# Designing a minibinder against a Vibrio NIPSNAP domain-containing protein

The site on this NIPSNAP domain-containing protein from Vibrio poses a mixed chemical problem. Its strands and loops present aromatic and aliphatic side chains among charged residues and polar backbone groups, and a helical binder has to fit them all while compensating for the water it displaces. All structures and binding outcomes here are computed, and none has been measured.

Target sequence: MEVIMLYRIDPEKDLMFAREFLDKPLGSPSPGLSRVLNRMRYDPTGHQLFILTKVPFKEFVLVEMPPEREKPLVYMEEFQFSSIEEAEVELFKMRWKALTGKDLEAQLSE

Starting design, a 68-residue minibinder: MKEILKELFKEFIDQIEFLIELGASPKNIIEVLKIFYKAFMEAVKDNKKLKEKLEKFFSKLFDYWENQ

Folding the sequences together gives this model.
Amino acid sequence: MEVIMLYRIDPEKDLMFAREFLDKPLGSPSPGLSRVLNRMRYDPTGHQLFILTKVPFKEFVLVEMPPEREKPLVYMEEFQFSSIEEAEVELFKMRWKALTGKDLEAQLSE
Amino acid sequence: MKEILKELFKEFIDQIEFLIELGASPKNIIEVLKIFYKAFMEAVKDNKKLKEKLEKFFSKLFDYWENQ
């Protein structure tokens, strides 16, 4: 049985796609950004991190679904946002750091 | 109100479909259903007829997922 190798995000080559995302988080992604986003959805630990609408149009929170089916959703209350755009941006930055080891805001300030 | 309710239904369906795709347990789905139920009840608080229709709709959803 062959293991499918996952795309490895390159924090230098893919920085252009991170800029694209931050410019229009809710826009239609280019093929390159799509590849980055698809990689970011995969978590080998089985945990799933996503945005949950807490109050429509007003409050959004990051939520973690543990891989164990009997465990409840974990609400990350310190990560609450007033817009879906803000939530998507923060989630992207978190996933970028987790996968590349780099602080995206620091990279973009250089 | 009509645009707000339409967008709320879109958000609701998108969220529930996503949870089902992820394999979320019925208990976790029910937890999210409760969040949206509150949101819908607030959105239609001044429309008694629509409120009753949505209460019936959500009651059937709770019944379905509570028996999964």
């Amino acid at each position: 049985m062959e293991v499918i190798m996952l795309y490895r995000i390159d924090p230098e080559k893919d920085l252009m796609f991170a800029r694209e995302f931050l410019d229009k988080p809710l826009g239609s992604p280019s093929p390159g950004l799509s590849r980055v986003l698809n990689r970011m959805r995969y978590d080998p630990t089985g945990h799933q991190l996503f945005i949950l609408t807490k109050v429509p149009f007003k409050e959004f929170v990051l939520v973690e679904m543990p891989p164990e089916r009997e465990k409840p959703l974990v609400y990350m209350e310190e990560f609450q946002f007033s817009s879906i755009e803000e939530a998507e941006v923060e989630l992207f930055k978190m996933r970028w750091k987790a996968l590349t080891g780099k602080d995206l805001e620091a990279q973009l300030s250089e | 109100m009509k645009e707000i309710l339409k967008e709320l239904f879109k958000e609701f369906i998108d969220q529930i479909e996503f949870l089902i795709e992820l394999g979320a347990s019925p208990k976790n789905i029910i937890e999210v259903l409760k969040i949206f139920y509150k949101a819908f009840m607030e959105a239609v608080k001044d429309n008694k007829k629509l409120k009753e229709k949505l209460e019936k709709f959500f009651s059937k959803l709770f019944d379905y997922w509570e028996n999964q």

Each trial mutates the running best, initially the starting design. Mutations always refer to the binder.

1. Is complex formation with the target predicted to be favoured or disfavoured by P26A? Result: Neither; modelled formation is essentially unaffected. Binder Pro26, in helix 2, only grazes target Arg69, and alanine makes no lasting contact. That marginal touch seems dispensable, and the starting design stays.

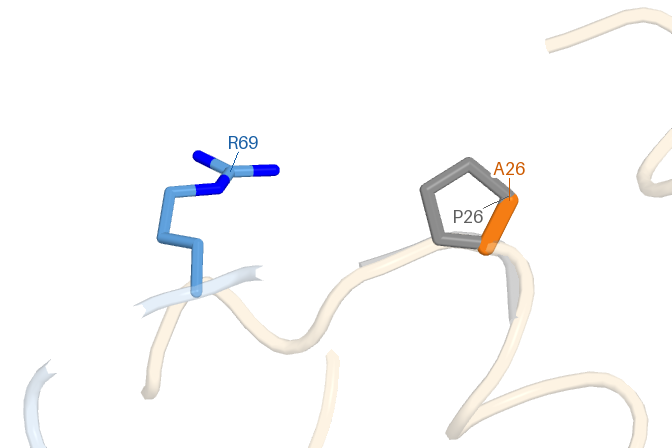
P26A beside target Arg69, with the old side chain in grey, the new one in orange and the target in blue. In every panel, a dashed line is a polar contact in that particular model; the discussion ignores those that don't recur across predictions.

2. Which direction does predicted binding move with L19G and L22F together? Result: Sharply downward. In helix 1, binder Leu19 rests on target Phe50, and binder Leu22 on target Gln48, Phe50 and Met65. The variant cannot be placed reliably on the target. Glycine may loosen the helix and phenylalanine may crowd the patch, but their effects cannot be separated. Both leucines stay.

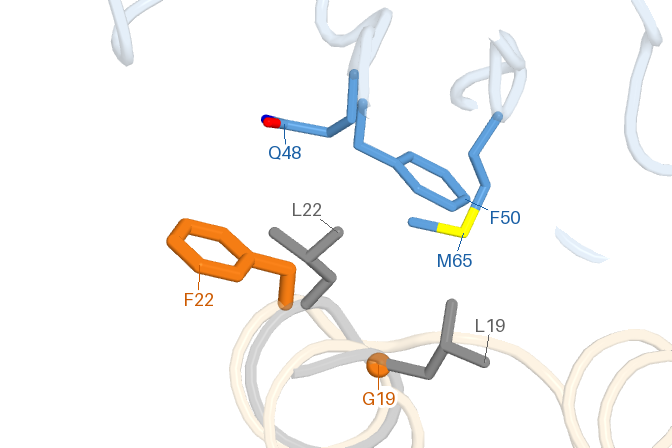
L19G and L22F, laid onto the earlier design's pose, with target Gln48, Phe50 and Met65.

3. How would you characterise the computed binding outcome of A24E? Result: Predicted binding is greatly impaired. Ala24, in the binder's loop, just brushes target Met65 and Arg69, and with glutamate the complex has no dependable geometry. Such light contacts do not explain so large a loss, though a longer, charged side chain may fit the turn poorly. Alanine is retained.

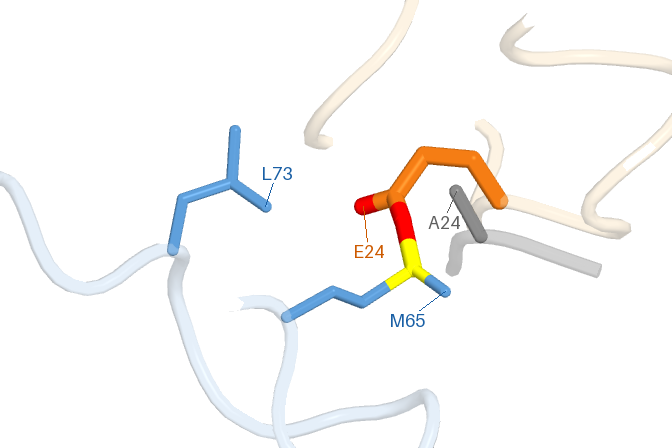
A24E with target Met65 and Leu73.

4. Does the L8N variant outperform the running best at modelled binding? Result: No, it is predicted to underperform. Binder Leu8, in helix 1, lies against target Pro56, whereas the placement of asparagine is uncertain. A polar amide is probably a poorer partner for the nonpolar proline ring, and the mutation is dropped.

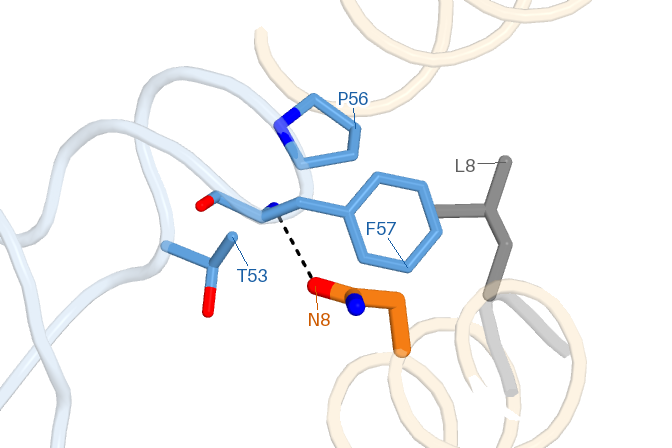
L8N near target Thr53, Pro56 and Phe57.

5. Is Q15M expected to be affinity-enhancing or affinity-reducing? Result: Expected to be reducing. From helix 1, binder Gln15 hydrogen-bonds to the backbone of target Ile51 and Thr53 and leans on target Leu52. The variant's contacts are unresolved, but methionine lacks the amide that makes those bonds, a likely cause of the loss. Glutamine stays.

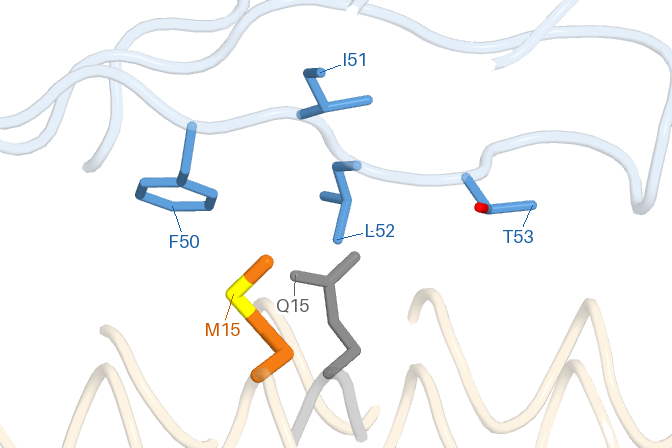
Q15M alongside target Phe50, Ile51, Leu52 and Thr53.

6. Is modelled complex formation favoured or disfavoured by E31R? Result: Disfavoured, by prediction. Binder Glu31, in helix 2, both touches and hydrogen-bonds to target Tyr75. Arginine gives no trustworthy bound arrangement, perhaps because it is longer, reverses the charge and cannot accept a hydrogen bond as a carboxylate does. It is not kept.

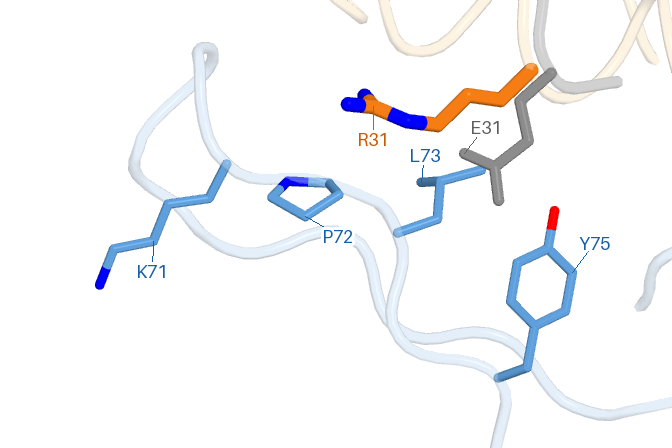
E31R with target Lys71, Pro72, Leu73 and Tyr75.

7. Which direction does computed binding move with N28M? Result: Downward. Binder Asn28, in helix 2, sits against target Leu73, and where methionine would settle is unclear. A leucine neighbour might seem to invite a hydrophobic residue, but this target loop may suit a compact polar one better. Asparagine remains.

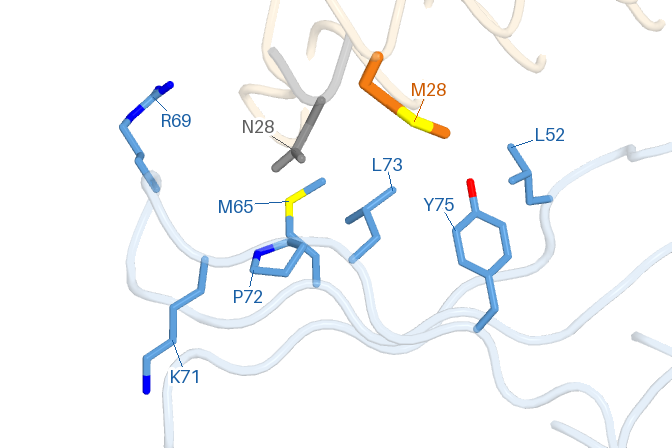
N28M among target residues including Arg69, Lys71, Pro72 and Leu73.

8. How would you describe the predicted binding outcome of A39D? Result: Modelled binding is impaired. The methyl group of binder Ala39, in helix 2, meets target Pro56. The aspartate variant finds no convincing fit, plausibly because a charge beside that ring gives up water without gaining a partner. The running best is unchanged.

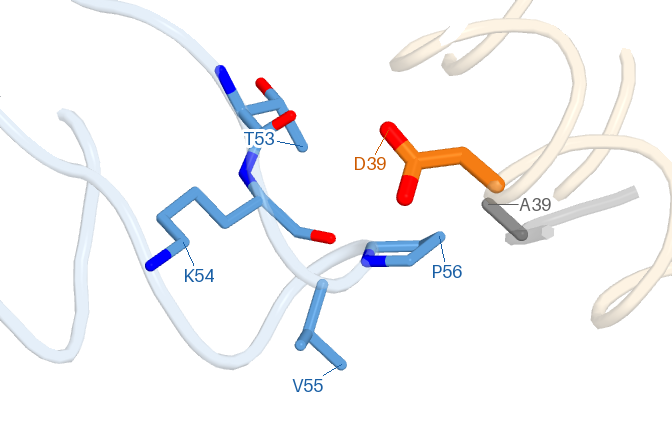
A39D near target Thr53, Lys54, Val55 and Pro56.

9. Is the I35E variant predicted to outperform the running best at binding? Result: No, it underperforms in the model. Binder Ile35, in helix 2, lies along target Lys54. Glutamate could in principle form a salt bridge, yet no reliable complex emerges. Much of a lysine side chain is hydrocarbon, which may be what isoleucine exploits. The mutation is discarded.

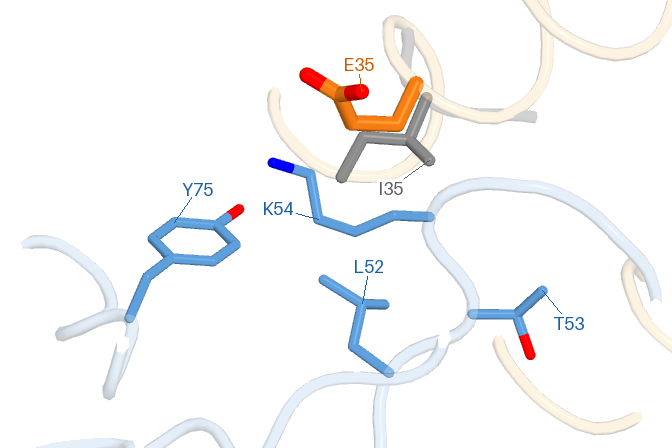
I35E with target Leu52, Thr53, Lys54 and Tyr75.

10. Is A24Q expected to enhance or reduce affinity? Result: Expected to reduce it. The glancing contacts of binder Ala24 with target Met65 and Arg69 give way to an uncertain arrangement. Neutral glutamine also fares badly in this loop, though less so than glutamate, suggesting that size matters and charge adds a penalty. Alanine stays.

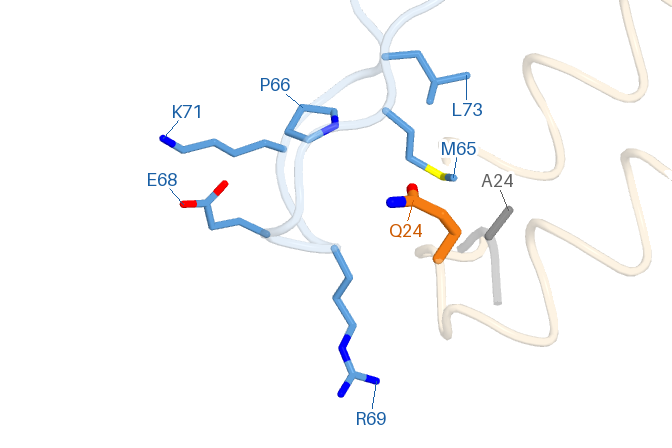
A24Q amid target residues including Met65, Glu68, Arg69 and Leu73.

11. Does the prediction favour or disfavour complex formation with F18Y? Result: Neither; computed formation is about the same. Either ring at binder position 18, in helix 1, rests against target Phe50, so the hydroxyl appears tolerated. Elsewhere, binder Glu11 trades its hydrogen bond to target Thr53 for contact with target Phe57. The mutation is not carried forward.

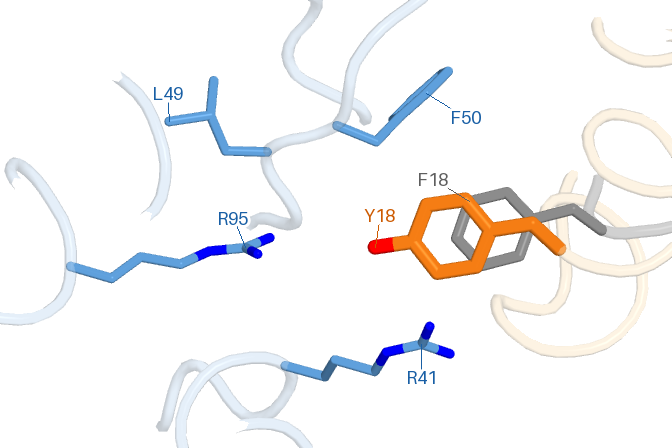
F18Y with target Arg41, Leu49, Phe50 and Arg95.

12. Which way does predicted binding move with L8F and E11M together? Result: Nowhere; it stays roughly flat. In helix 1, binder Phe8 keeps the contact that leucine makes with target Pro56. Binder Met11 gives up glutamate's hydrogen bond to target Thr53 and reaches target Phe57 and Phe60. Gains and losses may cancel, but the pair does not reveal either mutation's own effect. Neither is adopted here.

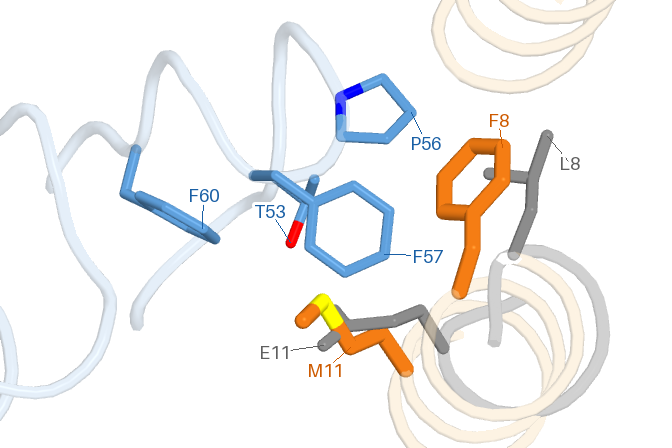
L8F and E11M with target Thr53, Pro56, Phe57 and Phe60.

13. How would you characterise the modelled binding outcome of E11I? Result: Predicted binding is improved. Binder Glu11 hydrogen-bonds to target Thr53, whereas isoleucine nestles against both that residue and target Phe57. Nonpolar packing seems worth more here than the bond. Shape may matter too, since methionine brings no net gain when paired with L8F. The E11I variant becomes the running best.

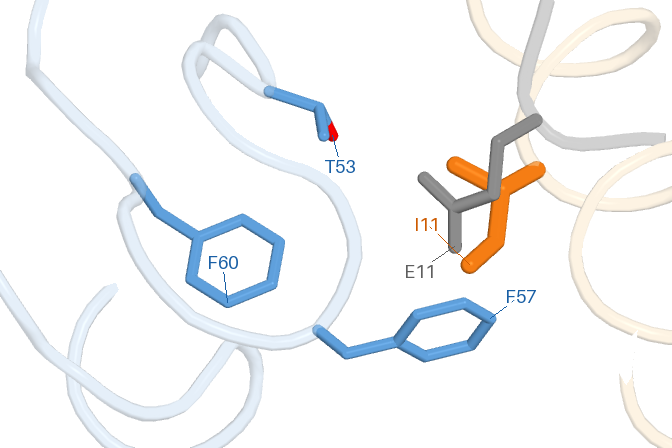
E11I beside target Thr53, Phe57 and Phe60.

14. Does the F12Y variant outperform the running best at computed binding? Result: No, they are predicted to perform alike. Binder Phe12, in helix 1, has no persistent target contact. Tyrosine reaches target Pro56, but binder Phe36 loses touch with target Thr53, possibly offsetting the gain. The running best still carries only E11I.

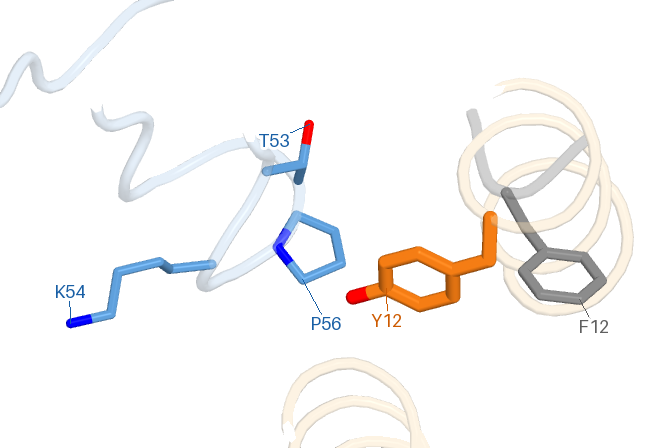
F12Y near target Thr53, Lys54 and Pro56.

15. Is Q15S expected to be affinity-enhancing or affinity-reducing? Result: Expected to be strongly reducing. Binder Gln15 bonds to the backbone of target Ile51 and Thr53, and with serine no credible docking emerges. Serine is polar but probably too short to span the gap. Taken with Q15M, this suggests that both reach and hydrogen bonding are needed. Glutamine is retained.

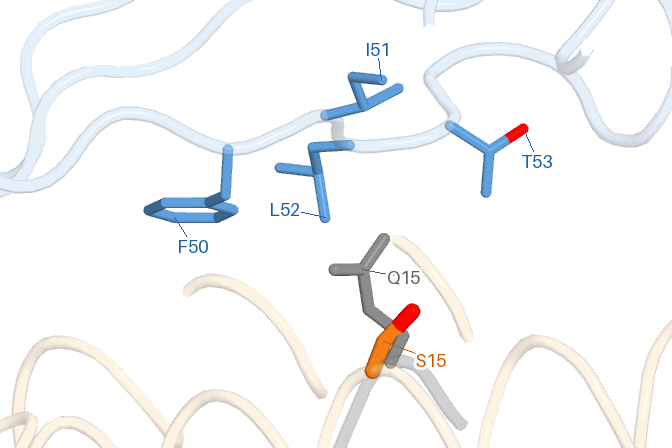
Q15S alongside target Phe50, Ile51, Leu52 and Thr53.

16. Is predicted complex formation favoured or disfavoured by N28S? Result: Disfavoured in the model. In the running best, binder Asn28 touches target Leu73 and also hydrogen-bonds to the backbone of target Lys71. Serine keeps the leucine contact but loses the bond, presumably through its shorter reach. Asparagine stays.

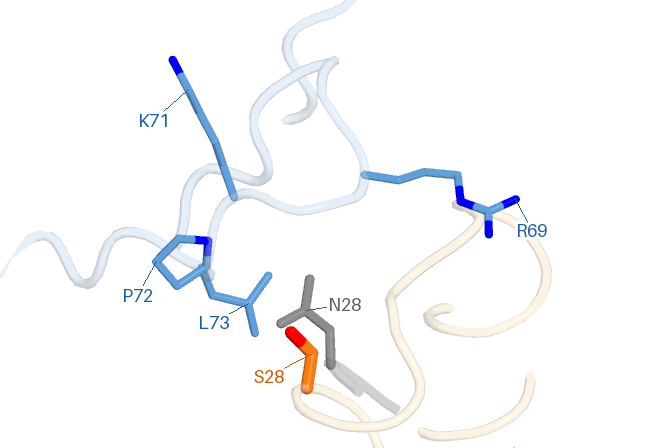
N28S with target Arg69, Lys71, Pro72 and Leu73.

17. Which direction does modelled binding move with L8F? Result: Sharply upward. Binder Leu8 meets target Pro56, while the broader phenylalanine covers target Phe57 as well. Binder Ile35 gains contact with target Tyr75 as binder Glu31 loses both its bond and its packing there, and binder Phe36 leaves target Thr53. Fuller coverage of the target loop may explain the gain. The flat outcome alongside E11M suggests that the benefit depends on the neighbour at binder position 11. L8F joins E11I in the running best.

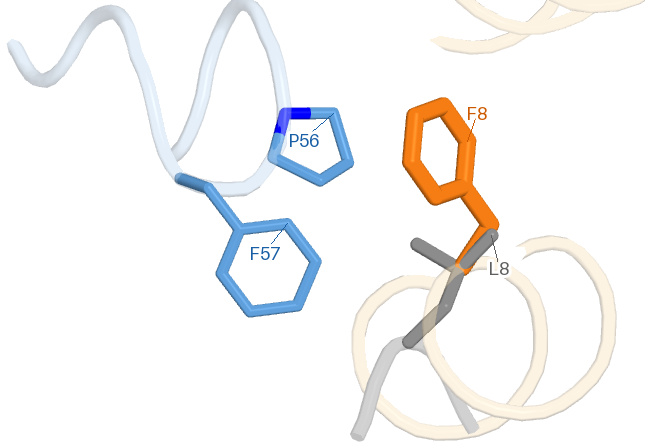
L8F beside target Pro56 and Phe57.

18. How would you characterise the computed binding outcome of F12Y and F40I together? Result: Predicted binding is improved. Where binder Phe12 has no stable contact, Tyr12 hydrogen-bonds to the backbone of target Lys54 and rests on target Pro56. Binder position 40, in helix 2, makes no lasting target contact before or after. Elsewhere, binder Gln15 shifts its packing from target Leu52 to Thr53, binder Phe36 replaces binder Val32 against target Leu52, and binder Phe8 parts from target Phe57. The new bond may help, but F12Y alone is neutral in an earlier background, and F40I could reshape the binder internally, so neither earns sole credit. Both are kept.

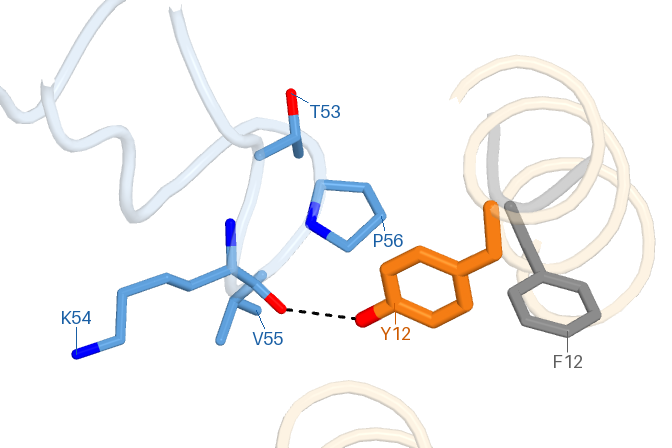
F12Y with target Thr53, Lys54, Val55 and Pro56.

The overall best design carries L8F, E11I, F12Y and F40I. It is predicted to bind far better than the starting design, and its interface is modelled with confidence.

Final sequence: MKEILKEFFKIYIDQIEFLIELGASPKNIIEVLKIFYKAIMEAVKDNKKLKEKLEKFFSKLFDYWENQ

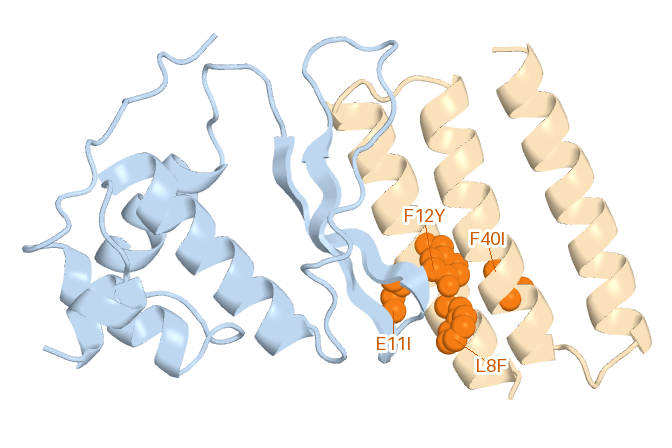
The whole final complex, with the target in pale blue, the binder in pale orange and the side chains that differ from the start as orange spheres.

The predictions favour a binder that covers the target's Pro56 and Phe57 loop with nonpolar side chains, particularly aromatic Phe8 together with branched Ile11. Binder Glu7 also touches target Phe57, and binder Tyr12, accompanied by Ile40, adds a hydrogen bond to the backbone of target Lys54. A second hydrophobic patch sets binder Phe18, Leu19 and Leu22 around target Phe50, with tyrosine tolerated at position 18. From helix 2, binder Ile35 lies against target Lys54 and Tyr75, and binder Phe36 against target Leu52.

The favoured polar contacts go largely to the target's backbone and call for amides of suitable length. In the final model, binder Gln15 bonds to target Thr53, and binder Asn28 to target Lys71 and Leu73. The binder's loop does best with small Ala24, next to Gly23, whose backbone bonds to target Arg69. On the binder, the predictions advise against methionine or serine at 15 and 28, asparagine at 8, acidic residues at 35 and 39, arginine at 31, glutamate or glutamine at 24, and the combination of L19G with L22F.